Designing a minibinder for an IrrE N-terminal-like domain

The binder covers a mostly helical surface of an IrrE N-terminal-like domain-containing protein, where exposed tyrosines, a methionine and a cysteine lie beside a cluster of charged side chains. The binder itself is a helical miniprotein of 94 residues.

Target sequence: MRLSDETYEEIKQAVADMFVDYDIKGVPLCAFEVATKIGMTVMPYSALDSATWLKAVGYSEDGYSIETNEGEWIIYYNDEDKDYSRINQTIMHEVGHYVLGHIEEGEVEEAEAKFFAKYALASPPLIHNMKKEQTTENVMEAFDIGYMAACYALQYYRKWMKYGEREYVSYEIQILEQLEIEVA

Starting binder: MSIEEKIKEELEKLDIDELIDALEDFLKIFEKLSKSGNKSAKAIAEQIKSVLKRVVKELDDDDDDDGDFDDESLRQFLITQFTRFLLQFIKSKQ

Predicted complex (target, then binder):
């Protein structure tokens, strides 16, 4: 699903604000640490009892999040047969729902959370400042993301290089400064 | 029912996202086998990468030019390619 250009800009700003407001540091990004700093609880499927596990897997193979009656936000994720990079992306996706203030399920909310996670994990300014050549394999290693995510990130990076502004925009500067990456 | 037909029947149960996830899991497996010296796994891993790059291009929401596939055509493309990879691997074990 394609979102409006304004919505994409708002999501990128929200990612930058998250980095600054919660003092997020480190590349590759650890979604577990991000969720913890925001105040969310992270719970693996393997820690659930059988009845709860069956409901969770039936609802989502990868993960989901809920707000409890006490106001606690819990991310549940499938730690069975999923590798770290996929789990990390799932948790960041759920963080995206929380940061973007999603109350209801929907195609728009899912598209927003998907873009949020992709941008937070491997945004174009981060790829631009990589120590190694921007190959798919090097992007996977630098950002702890899967092959599909790396292909997407590089495709998005190439568009940013071709059509982007001559100088970094404000939210890109916020991310680079928060991560202590020298701005050229 | 042939092995090819059995494979296709099982893959038809999967949607696009499940097929992509399964291919990415297979890529990880075959890359590990390739690092151990398995030449067939190396060839299959490179072919999976090519298919996944095509999928990223076809799903690109930011492009002015929509891809050549509708969703069902893309799913059938993935099933065809996945079937080919599995048959190629099975033959390499003979």
């Amino acid at each position: 699903m394609r979102l409006s250009d304004e919505t994409y800009e708002e999501i990128k700003q929200a990612v930058a604000d998250m980095f600054v407001d919660y003092d997020i540091k480190g590349v590759p990004l650890c979604a577990f640490e991000v969720a913890t700093k925001i105040g969310m609880t992270v719970m693996p499927y393997s820690a659930l009892d059988s009845a709860t596990w069956l409901k969770a897997v039936g609802y989502s193979e990868d993960g989901y999040s809920i707000e409890t009656n006490e106001g606690e936000w819990i991310i549940y994720y499938n730690d069975e047969d999923k590798d770290y990079s996929r789990i990390n992306q799932t948790i960041m996706h759920e963080v995206g729902h929380y940061v973007l203030g999603h109350i209801e399920e929907g195609e728009v909310e899912e598209a927003e959370a998907k873009f949020f996670a992709k941008y937070a994990l491997a945004s174009p300014p981060l790829i631009h400042n990589m120590k190694k050549e921007q190959t798919t394999e090097n992007v996977m290693e630098a950002f702890d993301i899967g092959y599909m995510a790396a292909c997407y990130a590089l495709q998005y990076y190439r568009k940013w290089m071709k059509y982007g502004e001559r100088e970094y925009v404000s939210y890109e500067i916020q991310i680079l400064e928060q991560l202590e990456i020298e701005v050229a | 029912m042939s092995i090819e037909e059995k494979i296709k029947e099982e893959l038809e149960k999967l949607d696009i996202d499940e097929l992509i996830d399964a291919l990415e899991d297979f890529l990880k497996i075959f890359e590990k086998l390739s690092k151990s010296g398995n030449k067939s796994a190396k060839a299959i891993a490179e072919q999976i990468k090519s298919v996944l790059k095509r999928v990223v291009k076809e799903l690109d929401d930011d492009d002015d030019d929509d891809g050549d596939f509708d969703d069902e055509s893309l799913r059938q493309f993935l099933i065809t390619q996945f079937t080919r990879f599995l048959l190629q691997f099975i033959k390499s074990k003979q």

All structures and binding outcomes here come from computation, and none has been measured.

At the start, binder helix 2 lays I20, E24 and L27 against target Y147 and M148, and pairs D21 and K28 with target R86 and D83. Binder helix 3 runs from target Y147 toward Q155 and K159. In each trial, a script makes several swaps in the best binder so far, called the incumbent. Swapped residues always belong to the binder.

Trial 1 makes D21->L in helix 2 and K53->Q, V55->P and K57->Q in helix 3. D21 pairs with target R86, K53 rests on target Y147 and C151, and V55 and K57 graze target M148 and Q155, respectively. The variant ranks far lower and cannot be placed reliably on the target. Proline probably disrupts helix 3, though the other swaps may contribute.

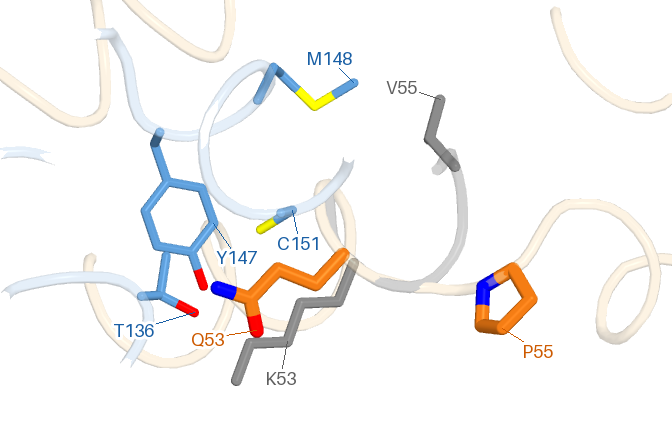
K53->Q and V55->P are overlaid on the earlier pose near target Y147, M148 and C151, with old side chains gray, new ones orange and target residues blue. Dashes in these pictures mark polar contacts in a single prediction; the description keeps to bonds found in a majority of the models.

Trial 2 tries L52->Y and E58->V in helix 3. L52 sits against target Y147 and M148, while E58 has no lasting contact. Predicted affinity falls sharply, and no dependable pose emerges. Tyrosine may be too bulky for the space leucine fills.

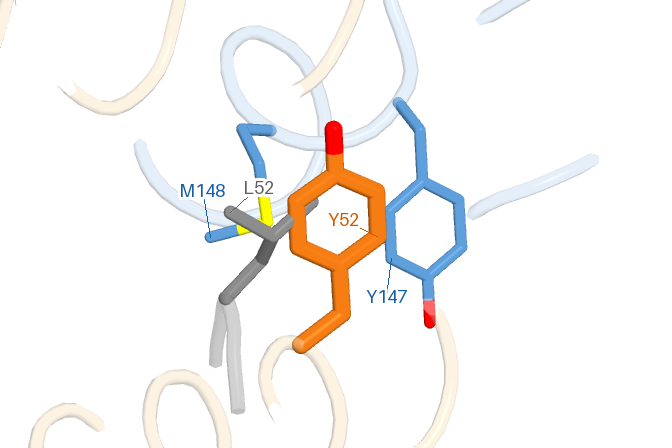
L52->Y is shown beside target Y147 and M148.

Trial 3 pairs L52->Y, at that same site, with K57->E, which replaces a lysine brushing target Q155. Predicted binding is again much weaker, with the placement uncertain. The shared tyrosine is the likeliest cause, although it is not tested alone.

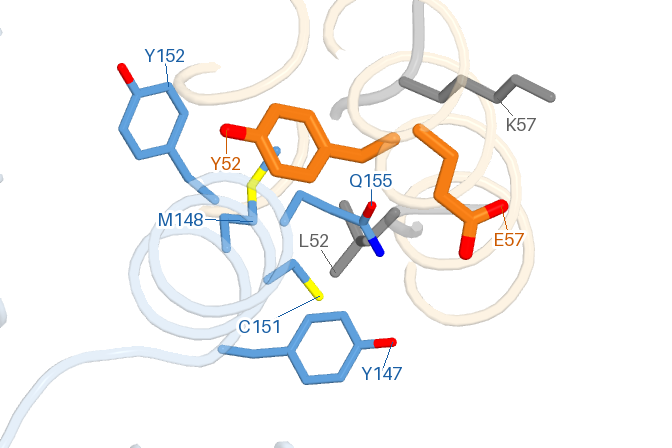
L52->Y and K57->E appear with target Y147, M148 and Q155.

Trial 4 makes E24->D and K53->R. E24 hydrogen bonds to the backbone of target Y147 and M148, and K53 leans on target Y147 and C151. The design ranks higher and becomes the incumbent, carrying both swaps forward. D24 keeps its packing and backbone bond with target M148, while R53 adds a hydrogen bond to target Y147. Binder D25 also gains a salt bridge to target K82, and binder K28 a hydrogen bond to target S85. The shorter acid may draw helix 2 closer, and arginine offers more hydrogen bond donors, but their contributions cannot be separated.

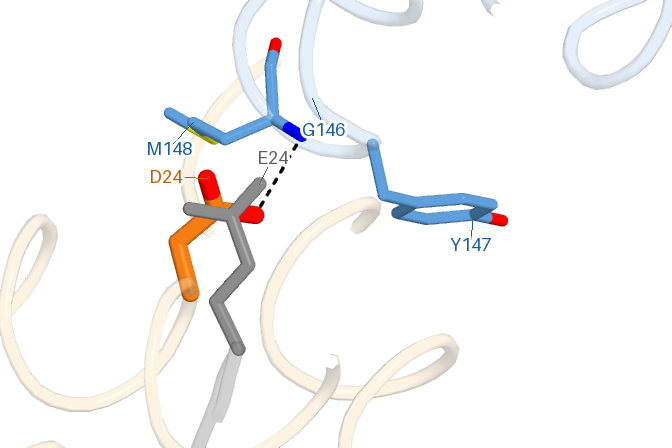
E24->D is shown with target G146, Y147 and M148.

Trial 5 introduces D17->Y in helix 2 along with R53->Y. D17 forms a salt bridge with target K114, and R53 bonds to target Y147. Predicted affinity falls steeply, leaving no trustworthy pose. Trading two charged contacts for bulky rings plausibly explains the loss.

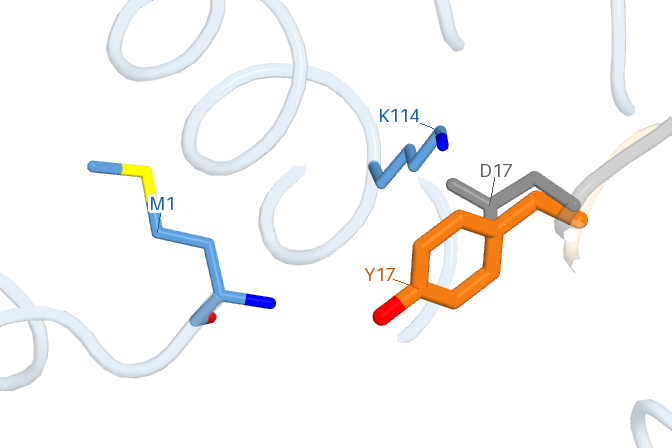
D17->Y is overlaid on the earlier pose near target M1 and K114.

Trial 6 tests D21->N and, in helix 3, D60->V. D21 touches target R86 but lies near the like charge of target D62, while D60 touches target Q155 and pairs with target K159. The ranking is about level, so the incumbent stays. N21 only grazes target R86, whereas V60 meets target Y152, Q155 and Y156 and bonds through its backbone to target K159. New nonpolar contact may roughly offset the lost charge pairing.

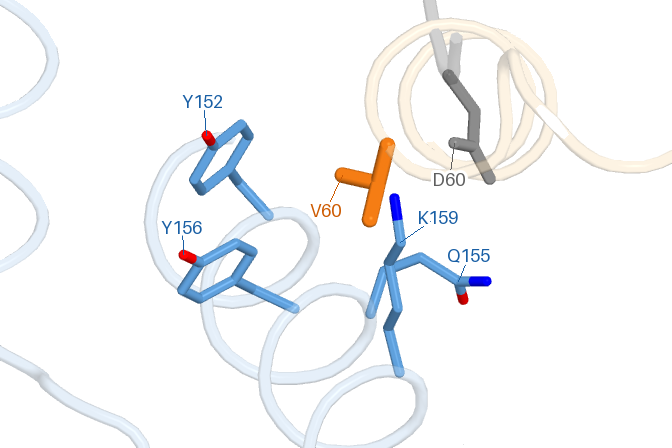
D60->V appears among target Y152, Q155, Y156 and K159.

Trial 7 combines D21->E, D24->E, V56->A and D61->E. The three aspartates contact target R86, M148 and R2, respectively, and V56 in helix 3 lies against target M148, C151 and Q155. Predicted binding is weaker. E21 and E24 both form salt bridges with target R86, but binder D25 and K28 lose their links to target K82 and S85. A56 covers less surface, and E61 no longer pairs with target R2. These losses seem to outweigh the new bridges.

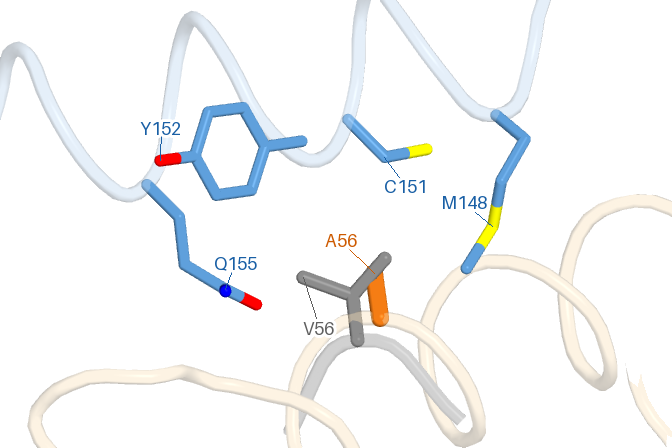
V56->A is shown with target M148, C151, Y152 and Q155.

Trial 8 makes K28->G and K49->A. K28 pairs with target D83 and bonds to target S85, while K49 in helix 3 rests on target Y147. The variant ranks far lower, with no reliable placement. Both swaps strip away side-chain contact, and glycine may also loosen helix 2.

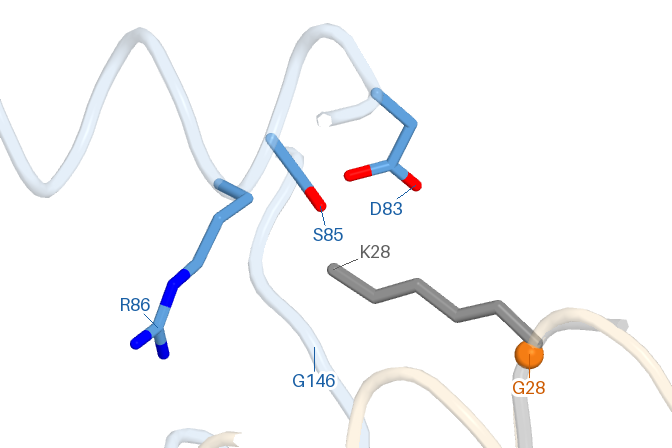
K28->G is overlaid on the earlier pose near target D83, S85 and R86.

Trial 9 brings D17->T, V55->D, V56->S and D61->W. The aspartates pair with target K114 and R2, V55 skims target M148, and V56 touches target M148, C151 and Q155. The set is predicted to impair binding severely, and its pose is unresolved. Polar groups beside the target's greasy methionine are one possible cause, and lost salt bridges another.

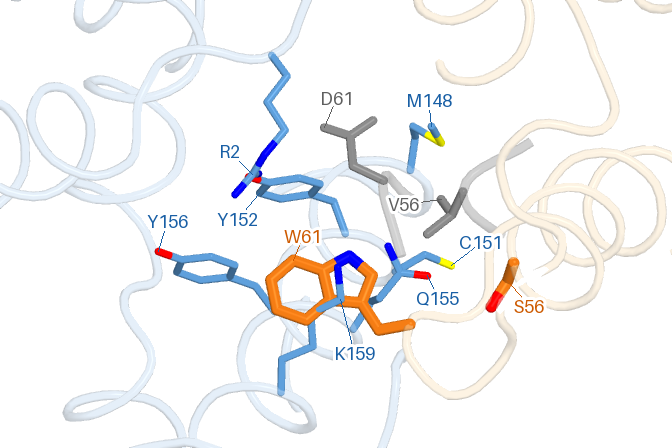
V56->S and D61->W are overlaid on the earlier pose near target R2, M148, C151 and Q155.

Trial 10 applies D17->Q, K28->H, L52->Y and R53->F. D17 and K28 pair with target K114 and D83, while L52 and R53 both touch target Y147. Predicted binding is far weaker, and the contacts cannot be read with confidence. Tyrosine at binder position 52 is again suspect, now alongside the removal of three charges.

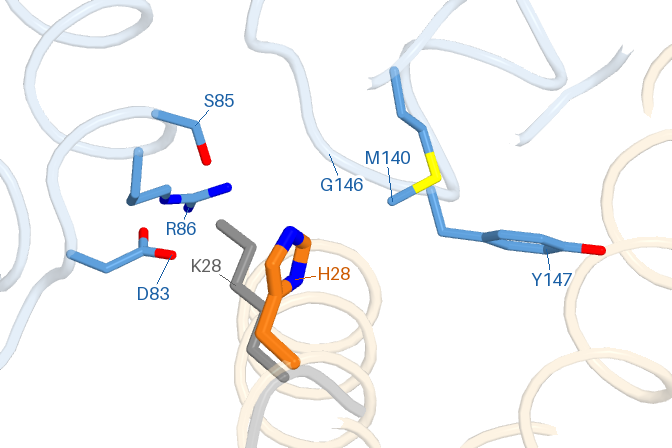
K28->H is overlaid on the earlier pose near target D83, S85 and R86.

Trial 11 tries K49->F and D61->Y. K49 lies on target Y147, and D61 pairs with target R2. Predicted affinity falls a long way. With no credible pose, the contacts offer no explanation.

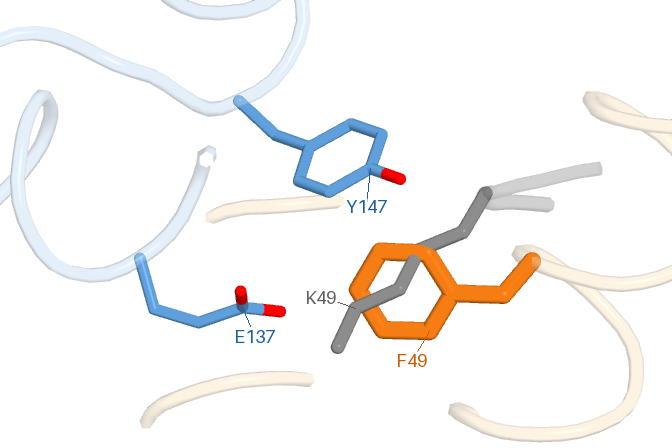
K49->F is overlaid on the earlier pose beside target E137 and Y147.

Trial 12 makes D24->Y, L27->W, V56->S and K57->H. D24 bonds to the backbone of target M148, L27 touches target Y147, V56 spans target M148, C151 and Q155, and K57 grazes that glutamine. The design ranks much lower and has no clear docking position. Two large rings probably crowd helix 2 away from the target, and serine offers little nonpolar surface.

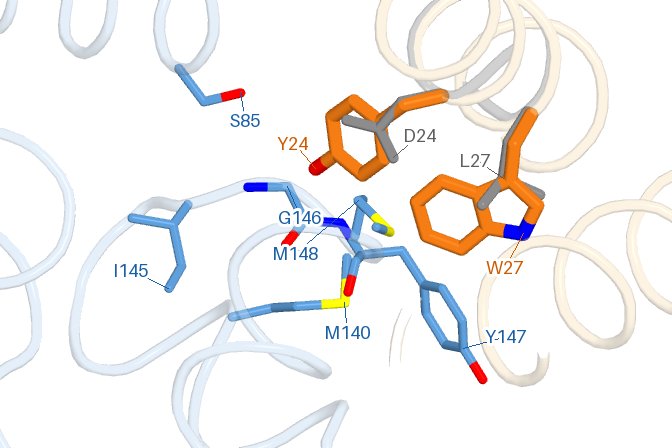
D24->Y and L27->W are overlaid on the earlier pose near target G146, Y147 and M148.

Trial 13 combines K28->R, V56->A, D60->V and D61->E. K28, D60 and D61 pair with target D83, K159 and R2, respectively, and V56 touches target M148, C151 and Q155. Predicted affinity rises sharply, and all four swaps pass into the new incumbent. R28 keeps the bridge to target D83, A56 sits on target C151, V60 nestles among target Y152, Q155, Y156 and K159, and E61 has no stable partner. Binder R53, K57 and L59 gain contact with target C151, Q155 and Y152, respectively.

Three of these swaps appear in earlier variants that bring no gain, so context seems to matter. Perhaps the smaller A56 lets helix 3 settle so that V60 fits better against the target's tyrosines, but no swap is isolated.

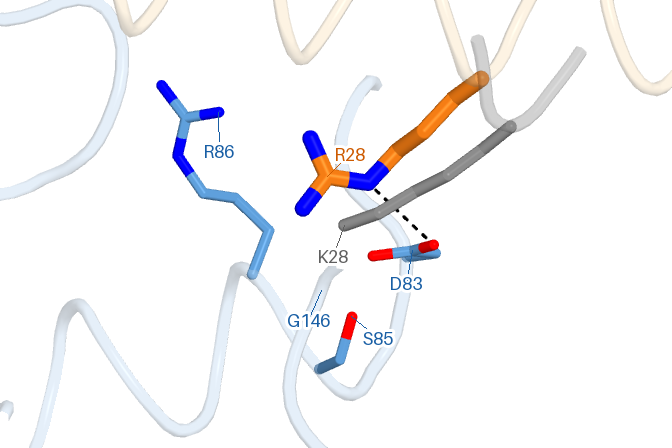
K28->R is shown with target D83, S85 and R86.

Trial 14 tests D17->W and K49->L. D17 pairs with target K114, and K49 leans on target Y147. The variant ranks lower. It adopts a different pose, with W17 against target K114, F115, K118 and Y152 and L49 out of steady contact. The ring's extra packing apparently fails to repay the lost salt bridge and the rearrangement.

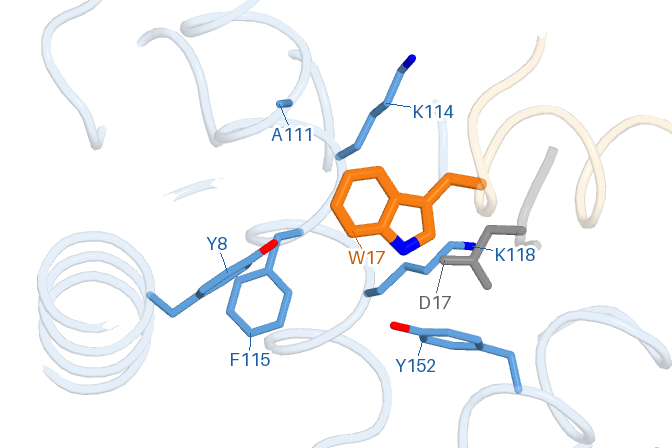
D17->W appears near target K114, F115, K118 and Y152, with the old binder overlaid on the new pose.

Trial 15 makes D17->E and L52->I, changing the partner of target K114 and the leucine on target Y147 and M148. The pair is predicted to impair binding. E17 keeps the salt bridge and I52 adds contact with target C151, but binder I20 comes off target M148, binder D25 loses target K82, and binder R53 no longer lies against target Y147. Even small changes in length or branching seem able to unsettle other contacts.

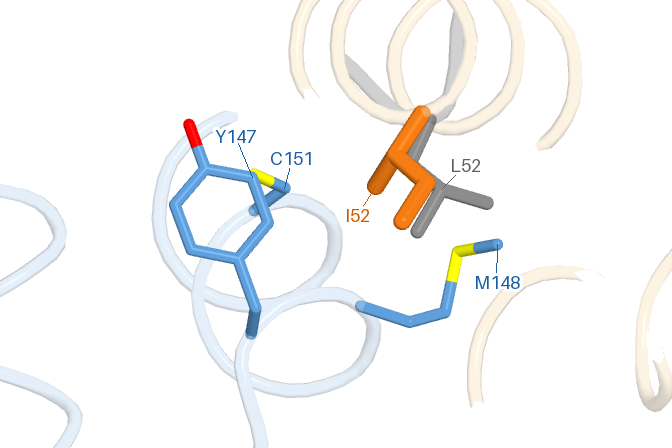
L52->I is shown beside target Y147, M148 and C151.

Trial 16 applies D21->N, R28->V, D64->S and D66->I. D21 and R28 pair with target R86 and D83, while D64 in helix 3 and D66 in a loop have no regular partners. Predicted binding is essentially unchanged, and the incumbent stays. The pose shifts: N21 bonds to target Q89, V28 still touches target D83, and the I66 backbone bonds to target Q155. Binder D15 takes over from D17 in pairing with target K114, and binder R53 loses its bond to target Y147. Gains and losses appear to cancel.

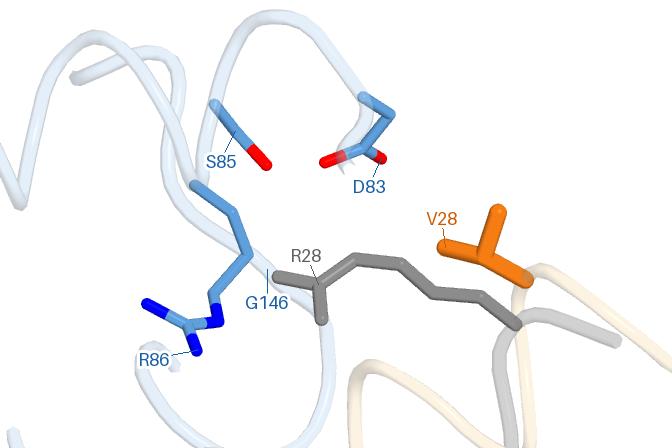
R28->V appears with target D83, S85 and R86.

Trial 17 tries R28->L and V55->A. R28 pairs with target D83 close to the positive target R86, and V55 touches target M148. The variant ranks about the same and is not kept. L28 still rests on target D83, and as A55 draws back from target M148, binder A56 picks up that contact. Relief from repulsion by target R86 may compensate for the missing salt bridge.

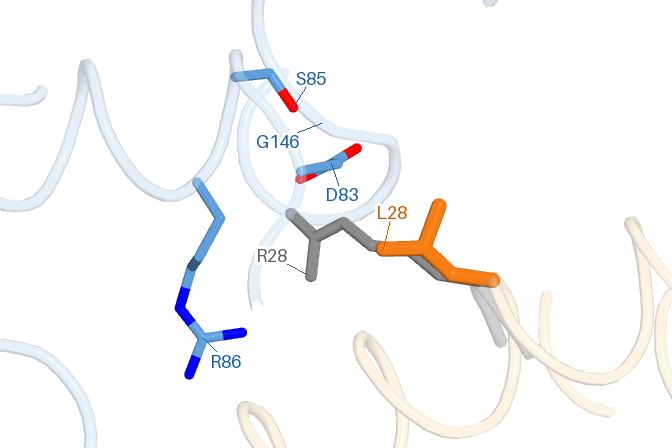
R28->L is shown near target D83, S85 and R86.

The best design overall comes from trial 13 and ranks far higher than the start. It carries E24->D, K28->R, K53->R, V56->A, D60->V and D61->E.

Final binder: MSIEEKIKEELEKLDIDELIDALDDFLRIFEKLSKSGNKSAKAIAEQIKSVLRRVAKELVEDDDDDGDFDDESLRQFLITQFTRFLLQFIKSKQ

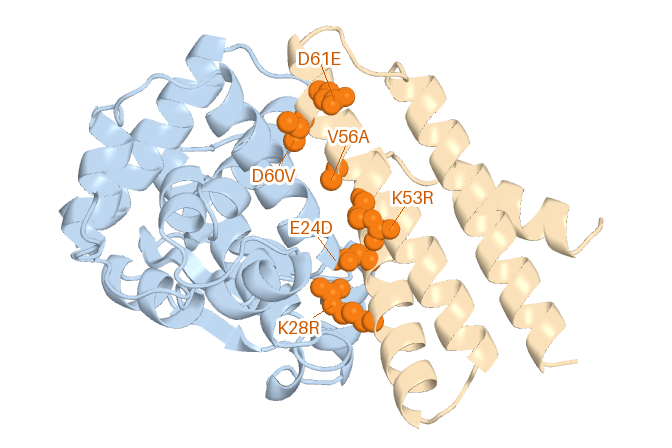
The final complex shows the target in pale blue and the binder in pale orange, with side chains that differ from the start as orange spheres.

The predictions favor a binder that surrounds target Y147 and M148 with moderately sized nonpolar side chains, namely I20, L27 and L52, supported by K49. They favor a short acid at binder position 24 for the backbone of target M148, together with arginine at 53 for target Y147. Farther along helix 3, the preferred combination puts alanine at 56 over target C151 and valine at 60 against target Y152 and Y156. On the charged edge, binder D17 and D25 suit target K114, K82 and R86, while binder position 28 appears to need contact with target D83 more than a positive charge.

Because the swaps come in groups, the cautions are inferences too. The predictions disfavor variants with aromatic rings at binder positions 17, 24, 27, 49, 52 or 53, polar replacements at 55 and 56, or proline or glycine within the contacting helices.